# Designing a minibinder against a gamma-glutamylcyclotransferase AIG2-like protein

A histidine on a short target helix meets several binder side chains in the starting complex. It belongs to a bacterial gamma-glutamylcyclotransferase AIG2-like domain-containing protein, paired here with a 93-residue minibinder.

Target sequence: MQKLFSYGTLQLESVQLATFARRLEGRKDSLKGYVLRDLQITDPHVLKVSGKAVHQILVLTNQENDQVEGMVFDLTEAELVKADEYEVDDYVRIKVCLVSGIEAWVYAHRSTLG

Starting binder, our first lead: QAMEVLREIMRKLKKYRGILVYEDDKFILTVRNYVLILKEDDGGVYSLRVIEYDDDDEDEEILEEITFPITKEEYEELLAILFRRAKGFRFNR

Predicted structure:
Amino acid sequence: MQKLFSYGTLQLESVQLATFARRLEGRKDSLKGYVLRDLQITDPHVLKVSGKAVHQILVLTNQENDQVEGMVFDLTEAELVKADEYEVDDYVRIKVCLVSGIEAWVYAHRSTLG
Amino acid sequence: QAMEVLREIMRKLKKYRGILVYEDDKFILTVRNYVLILKEDDGGVYSLRVIEYDDDDEDEEILEEITFPITKEEYEELLAILFRRAKGFRFNR
């Protein structure tokens, strides 16, 4: 089993069912040294429907007091591959150590990796 | 109906992938001149909204806009279809 930390839509039952065909069991946890930053969506068709559209990206700060709350889920290796299928080229899966001491994967934007 | 309409659109656009966005309890997929919106309202009401724009100019006019009520099962199936047609997932994980 692999562990995946999610701070966003993978926490939604509908996303879990669409991606993995099952509900995931999760636990609350946090990721230290990171923050979420807004990234503006510029697609004109999205803006016409939404008016204001942003998404958040995970940004490394290395500040001990920064943390991001989220959920940790257990995935099979096959399920982790399915999660990778829906990423844009701008995201990579990295290994992190959560506040609980659990080692988990998280998706981070390539622009935020040093 | 909703499934039939979406399947026809996906067949017409089989060469293309779109941008998938999640905002305000809506999944929004844009592919070429189509915008597809899956929404869950409070109380478990689900819908698919399909917007077709004129694809031949800069002043895009809406050619057609239809909203279908759908079941929860249809919502889940349609969402999986939208995920497969996305070239990226443009919101936080």
């Amino acid at each position: 089993m692999q562990k995946l930390f999610s701070y966003g839509t993978l926490q939604l039952e509908s996303v879990q069912l669409a991606t993995f065909a099952r509900r995931l069991e999760g636990r609350k946890d946090s990721l230290k040294g990171y923050v979420l930053r807004d990234l503006q969506i510029t697609d004109p068709h999205v803006l016409k429907v939404s008016g204001k559209a942003v998404h958040q990206i995970l940004v490394l700060t290395n500040q001990e007091n920064d943390q991001v709350e989220g959920m940790v889920f257990d995935l099979t290796e096959a399920e982790l591959v399915k999660a990778d299928e829906y990423e844009v080229d701008d995201y990579v899966r990295i290994k992190v150590c959560l506040v609980s001491g659990i080692e988990a994967w998280v998706y981070a934007h390539r622009s935020t990796l040093g | 109906q909703a499934m039939e309409v979406l399947r026809e659109i996906m067949r017409k656009l089989k060469k293309y992938r779109g941008i998938l966005v999640y905002e305000d309890d809506k999944f929004i997929l844009t592919v070429r001149n189509y915008v597809l919106i899956l929404k869950e309202d409070d109380g478990g009401v689900y819908s698919l909204r399909v917007i077709e724009y004129d694809d031949d100019d800069e002043d895009e006019e809406i050619l057609e806009e239809i909203t279908f009520p759908i079941t929860k099962e249809e919502y889940e199936e349609l969402l999986a279809i939208l995920f497969r047609r996305a070239k990226g997932f443009r919101f936080n994980r």

All structures and effects on binding here are computed predictions, not measurements. Mutations always refer to the binder.

## Trial 1

Q: Would you expect Arg90Ser to destabilise the complex?

A: No, predicted stability stays about the same. Loop residue Arg90 rests against target His55 and hydrogen-bonds to it. Serine also makes a hydrogen bond there, suggesting the long side chain is dispensable. The current lead stays.

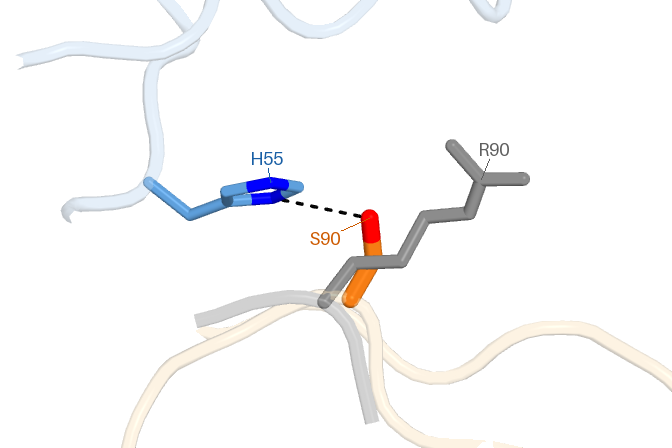
Arg90Ser beside target His55, with the old side chain gray, the new orange and target residues blue. These views use one predicted model apiece and draw its polar contacts as dashes; the text counts only contacts that most of the models share.

## Trial 2

Q: True or false: Ile19Val/Leu79Ala would boost affinity.

A: False; predicted affinity falls, and the pair is dropped. Strand residue Ile19 only grazes target Asp43, whereas helical Leu79 covers target Ser14 and Ala18. The variant cannot be placed reliably, so lost hydrophobic packing is only a plausible explanation.

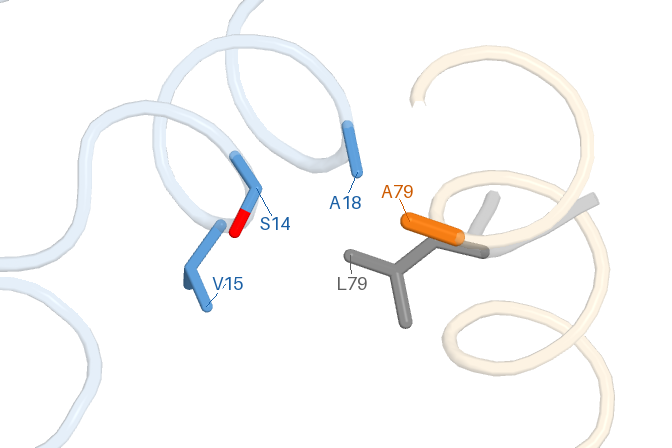
Leu79Ala near target Ser14, Val15 and Ala18.

## Trial 3

Q: Does Tyr53Leu/Leu79Tyr disrupt association with the target?

A: Yes, severely in the prediction, and no dependable binding arrangement emerges. The binder loses the strand tyrosine lying against target His45 and Lys48, while a bulky Tyr79 may crowd target Ser14 and Ala18. Either could be responsible; neither is kept.

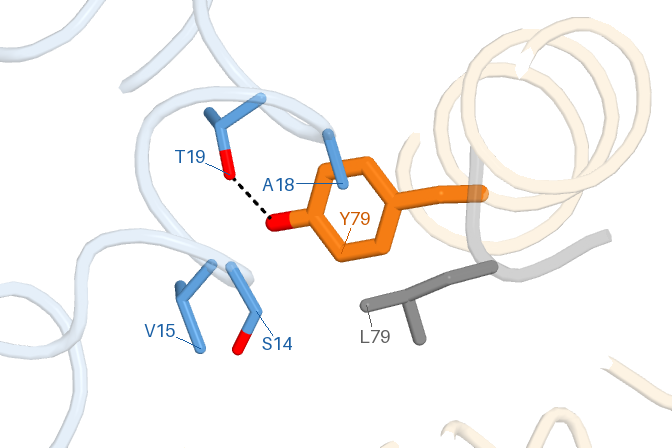
Leu79Tyr near target Ser14, Val15, Ala18 and Thr19.

## Trial 4

Q: Evaluate Val35Gln/Glu60Asp: better binder, worse binder, or equivalent?

A: A worse predicted binder, so it is discarded. Val35 and Glu60 both touch target His45, and Glu60 forms a salt bridge with target Lys48. Glutamine's polarity or aspartate's shorter reach could hurt, but the new geometry is uncertain.

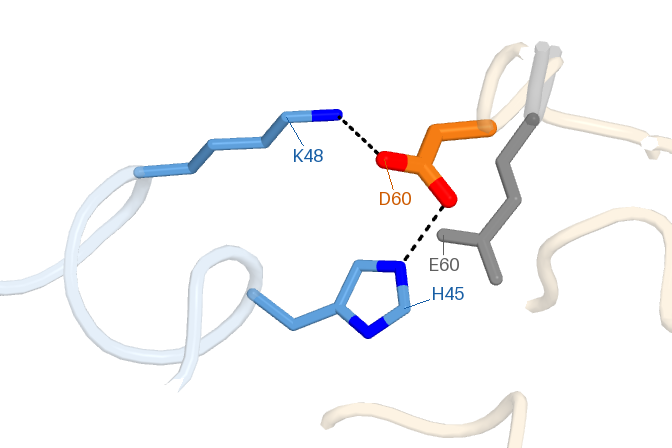
Glu60Asp beside target His45 and Lys48.

## Trial 5

Q: Would you expect Arg84Gln to destabilise the complex?

A: No, modelled stability is about level. Neither residue at this helix position steadily touches the target, which probably explains why. The current lead stays.

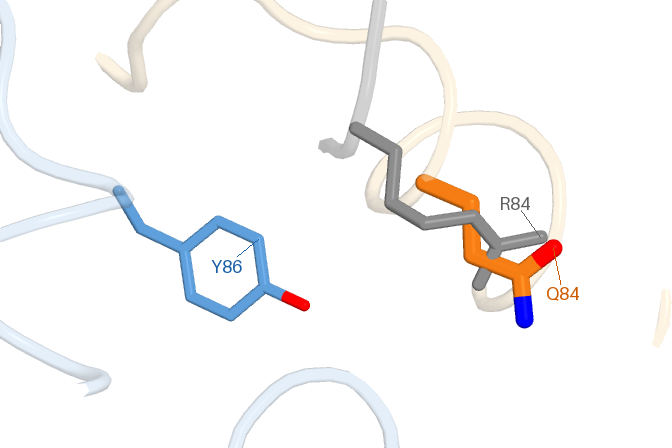
Arg84Gln with target Tyr86.

## Trial 6

Q: True or false: Val21Ile/Arg32Lys/Glu60Leu/Asn92Thr would boost affinity.

A: False; predicted affinity stays roughly level, and nothing is adopted. Position 21 keeps target Ile41 but loses Val46, and position 32 still just brushes target His45. Leu60 trades polar bonds for packing against target Pro44, His45 and Lys48. Position 92 shifts from target Tyr7, Thr9 and Gln56 to Val54 and His55. Gains and losses may cancel.

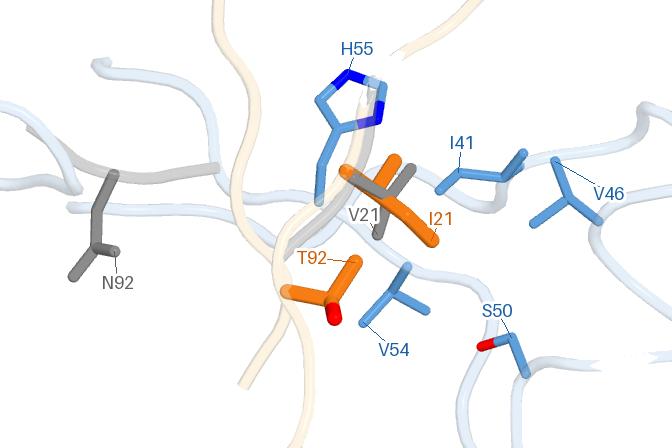
Asn92Thr and Val21Ile overlaid near target Ile41, Val46, Val54 and His55.

## Trial 7

Q: Does Arg93Ala disrupt association?

A: No, predicted association is essentially unaffected, and the current lead stays. The terminal arginine forms a salt bridge with target Glu87, packs against target Tyr86 and Tyr107, and makes backbone hydrogen bonds. Alanine hardly reaches the target, so the contacts do not explain this tolerance.

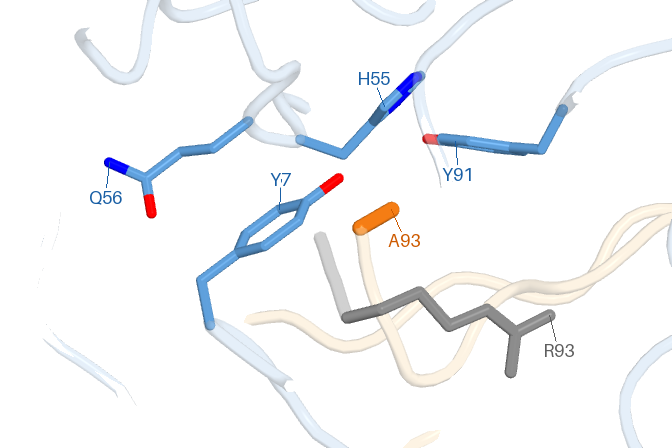
Arg93Ala overlaid near target Tyr7, His55, Gln56 and Tyr91.

## Trial 8

Q: Evaluate Ile28Arg/Tyr53Asn/Glu76Arg/Phe91Leu: better, worse, or equivalent?

A: A far worse predicted binder, rejected with no trustworthy docking. The original residues meet target Val49, His45 and Lys48, Leu17, and Thr9, respectively. Arginines may suit the hydrophobic partners poorly, and two aromatic rings disappear, but the effects cannot be separated.

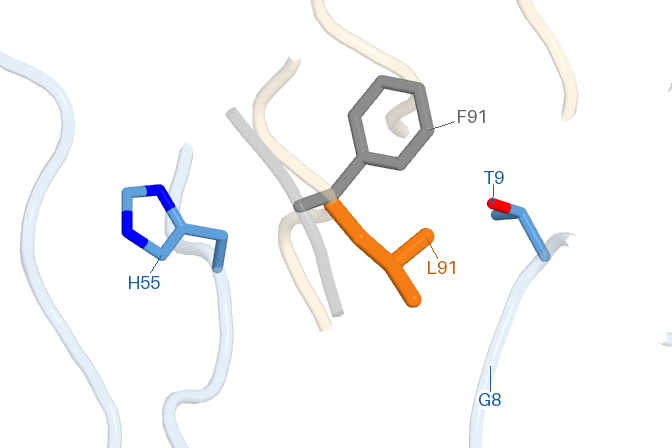
Phe91Leu on the earlier pose, near target Gly8, Thr9 and His55.

## Trial 9

Q: Would you expect Glu23Gln/Arg32His/Tyr53Leu/Arg93Ile to destabilise the complex?

A: Yes, it is predicted to be less stable, and the set is dropped. The new contacts are unclear. Positions 32 and 93 tolerate other substitutions, so suspicion falls on losing Tyr53's ring or altering Glu23's hydrogen bond to target Ser50.

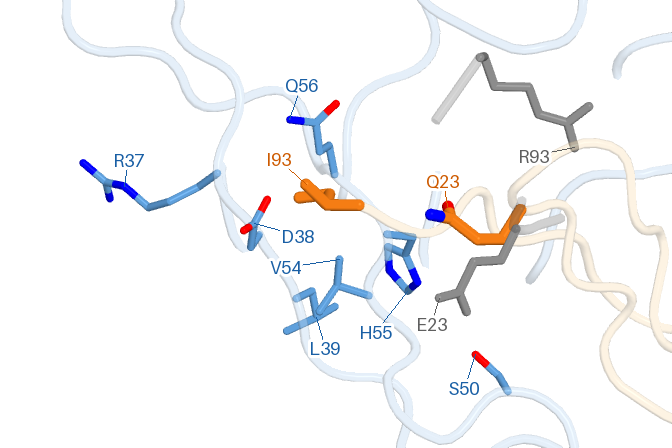
Arg93Ile and Glu23Gln on the earlier pose, near target Ser50, His55 and Gln56.

## Trial 10

Q: True or false: Phe83Val/Asn92Trp would boost affinity.

A: False; computed affinity stays about level, leaving the current lead in place. Helical Val83 retains target Ala18 and Tyr86 but loses Val15. Trp92 gives up hydrogen bonds to target Thr9 and Gln56, suggesting they contribute little.

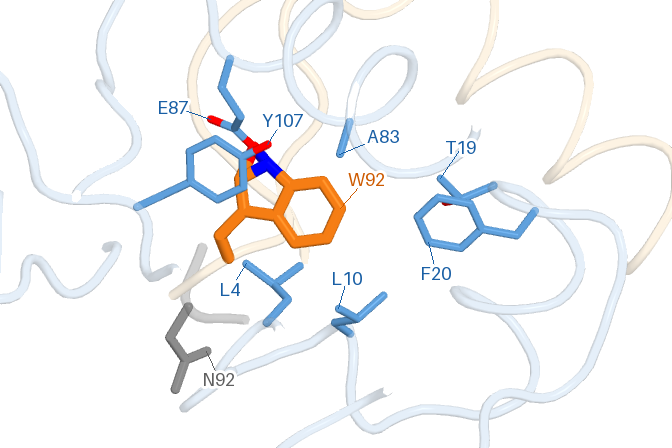
Asn92Trp overlaid near target Leu10, Thr19, Phe20 and Tyr107.

## Trial 11

Q: Does Arg90His/Asn92Ile disrupt association?

A: No, association is predicted to improve, and this becomes the current lead. His90 stays against target His55 without the hydrogen bond, while Ile92 has no consistent partner. Those losses do not explain the gain. New contacts elsewhere might: binder Ile19 meets target Val46, and binder Glu23 hydrogen-bonds to the backbone of target Gly51.

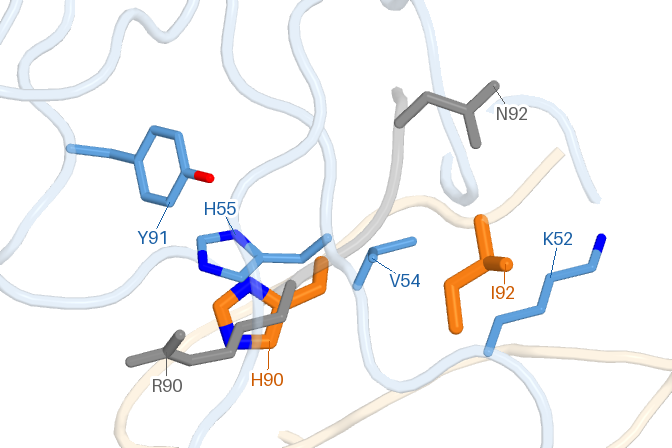
Asn92Ile and Arg90His overlaid near target Lys52, Val54, His55 and Tyr91.

## Trial 12

Q: Evaluate Ile37Met/Tyr53Asp: better, worse, or equivalent?

A: A worse predicted binder, so neither mutation is kept. Position 37 skims target Val49 either way. Asp53 gains a salt bridge to target Lys48, but both it and binder Glu60 lose target His45. The charge pair seems a poor substitute for aromatic packing.

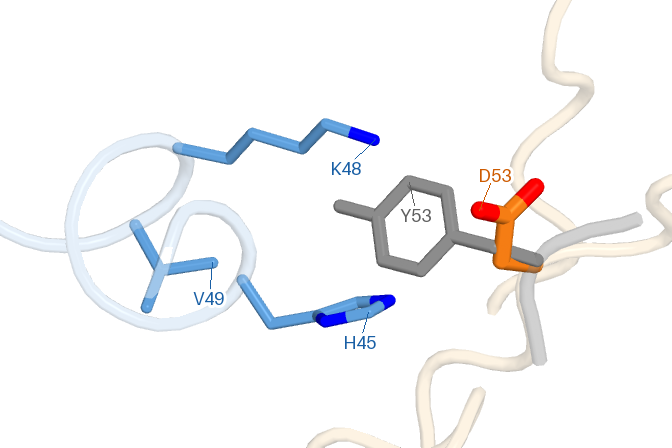
Tyr53Asp beside target His45, Lys48 and Val49.

## Trial 13

Q: Would you expect Thr30Ser/Asp59Gly/Leu79Asp/Ala86Pro to destabilise the complex?

A: Yes, predicted stability drops sharply, and the set is discarded without a reliable structure. Thr30 touches target His45 and Val46, while Asp59 and Ala86 make little or no contact. The likeliest culprit is Asp79, which puts charge where leucine covers target Val15 and Ala18, though the others may contribute.

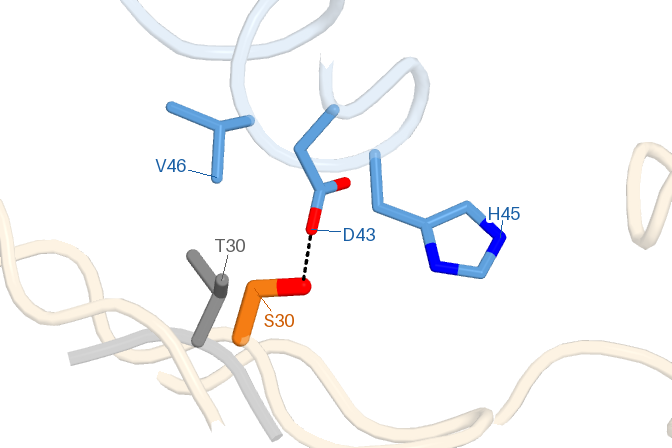
Thr30Ser near target Asp43, His45 and Val46.

## Trial 14

Q: True or false: Glu76Val would boost affinity.

A: True, predicted affinity rises greatly, making this the current lead. Helical Glu76 lies against target Leu17; valine reaches Ala18 as well. A nonpolar side chain probably suits this hydrophobic patch better than a carboxylate, which is costly to shield from water. Binder Phe27 also gains target Leu12, and binder Lys72 forms a salt bridge with target Glu13.

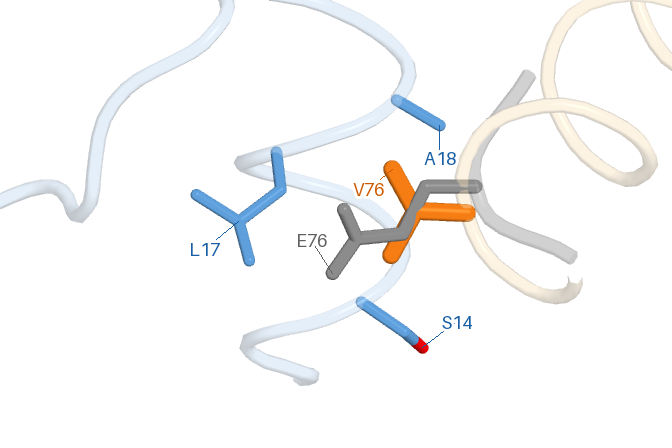
Glu76Val beside target Ser14, Leu17 and Ala18.

## Trial 15

Q: Does Val21Phe/Tyr22Phe/Glu60Leu/Phe91Pro disrupt association?

A: No, modelled association is promoted, and all four join the current lead. On the first strand, Phe21 extends beyond target Val46 to Ile41, Ser50 and Ala53, while Phe22 retains target Thr9 and Leu12. Leu60 covers target His45 and Lys48 without glutamate's polar bonds. Pro91 swaps packing against target Thr9 for a backbone hydrogen bond. Phe21's broader coverage may help, but no mutation is isolated.

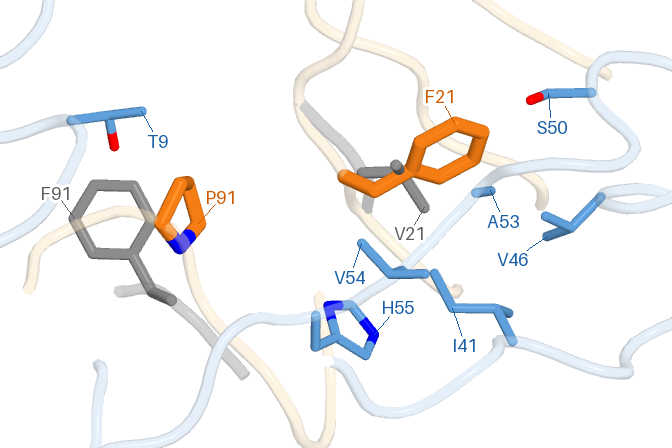
Val21Phe and Phe91Pro near target Thr9, Ile41, Val46, Ser50 and Ala53.

## Trial 16

Q: Evaluate Glu23Asp/Ile92Ala: better, worse, or equivalent?

A: About equivalent in predicted binding, so the current lead stays. Asp23 preserves the hydrogen bond to target Ser50. Ile92, by now nestled against target Thr19, Ala83 and Tyr86, gives way to an alanine touching target Tyr107. This loop again appears adaptable.

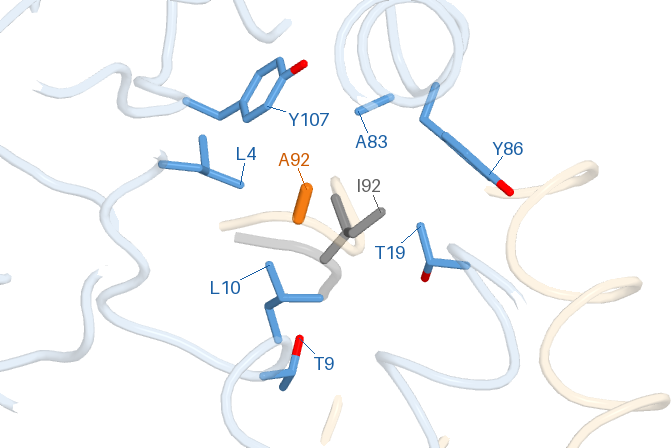
Ile92Ala near target Thr19, Ala83, Tyr86 and Tyr107.

## What this target wants

The best design comes from trial 15 and carries Val21Phe/Tyr22Phe/Glu60Leu/Glu76Val/Arg90His/Phe91Pro/Asn92Ile. It is predicted to bind far better than the start, with a confidently modelled interface.

Final sequence: QAMEVLREIMRKLKKYRGILFFEDDKFILTVRNYVLILKEDDGGVYSLRVIEYDDDDEDLEILEEITFPITKEEYVELLAILFRRAKGFHPIR

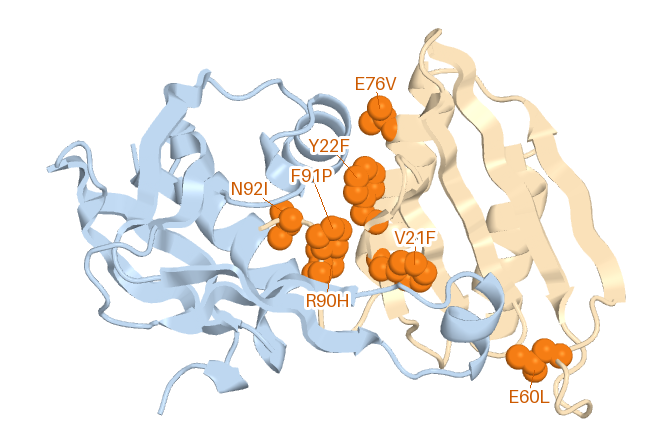
The final complex, target pale blue and binder pale orange, with side chains that differ from the start as orange spheres.

The predictions favor nonpolar coverage of two target helices. Against target Val15, Leu17 and Ala18, they favor aliphatic side chains at binder positions 76 and 79, with Val76 the only gain traced to a single mutation. Around target His45, Val46 and Lys48, they favor aromatic rings at binder positions 21 and 53 and accept leucine at 60, although that evidence comes from combined mutations. The binder's tail makes many contacts yet tolerates varied side chains at 90, 92 and 93.

The predictions argue against placing charge on the hydrophobic patches and against replacing binder Tyr53 or Leu79: every variant altering either fares worse, though always alongside other mutations.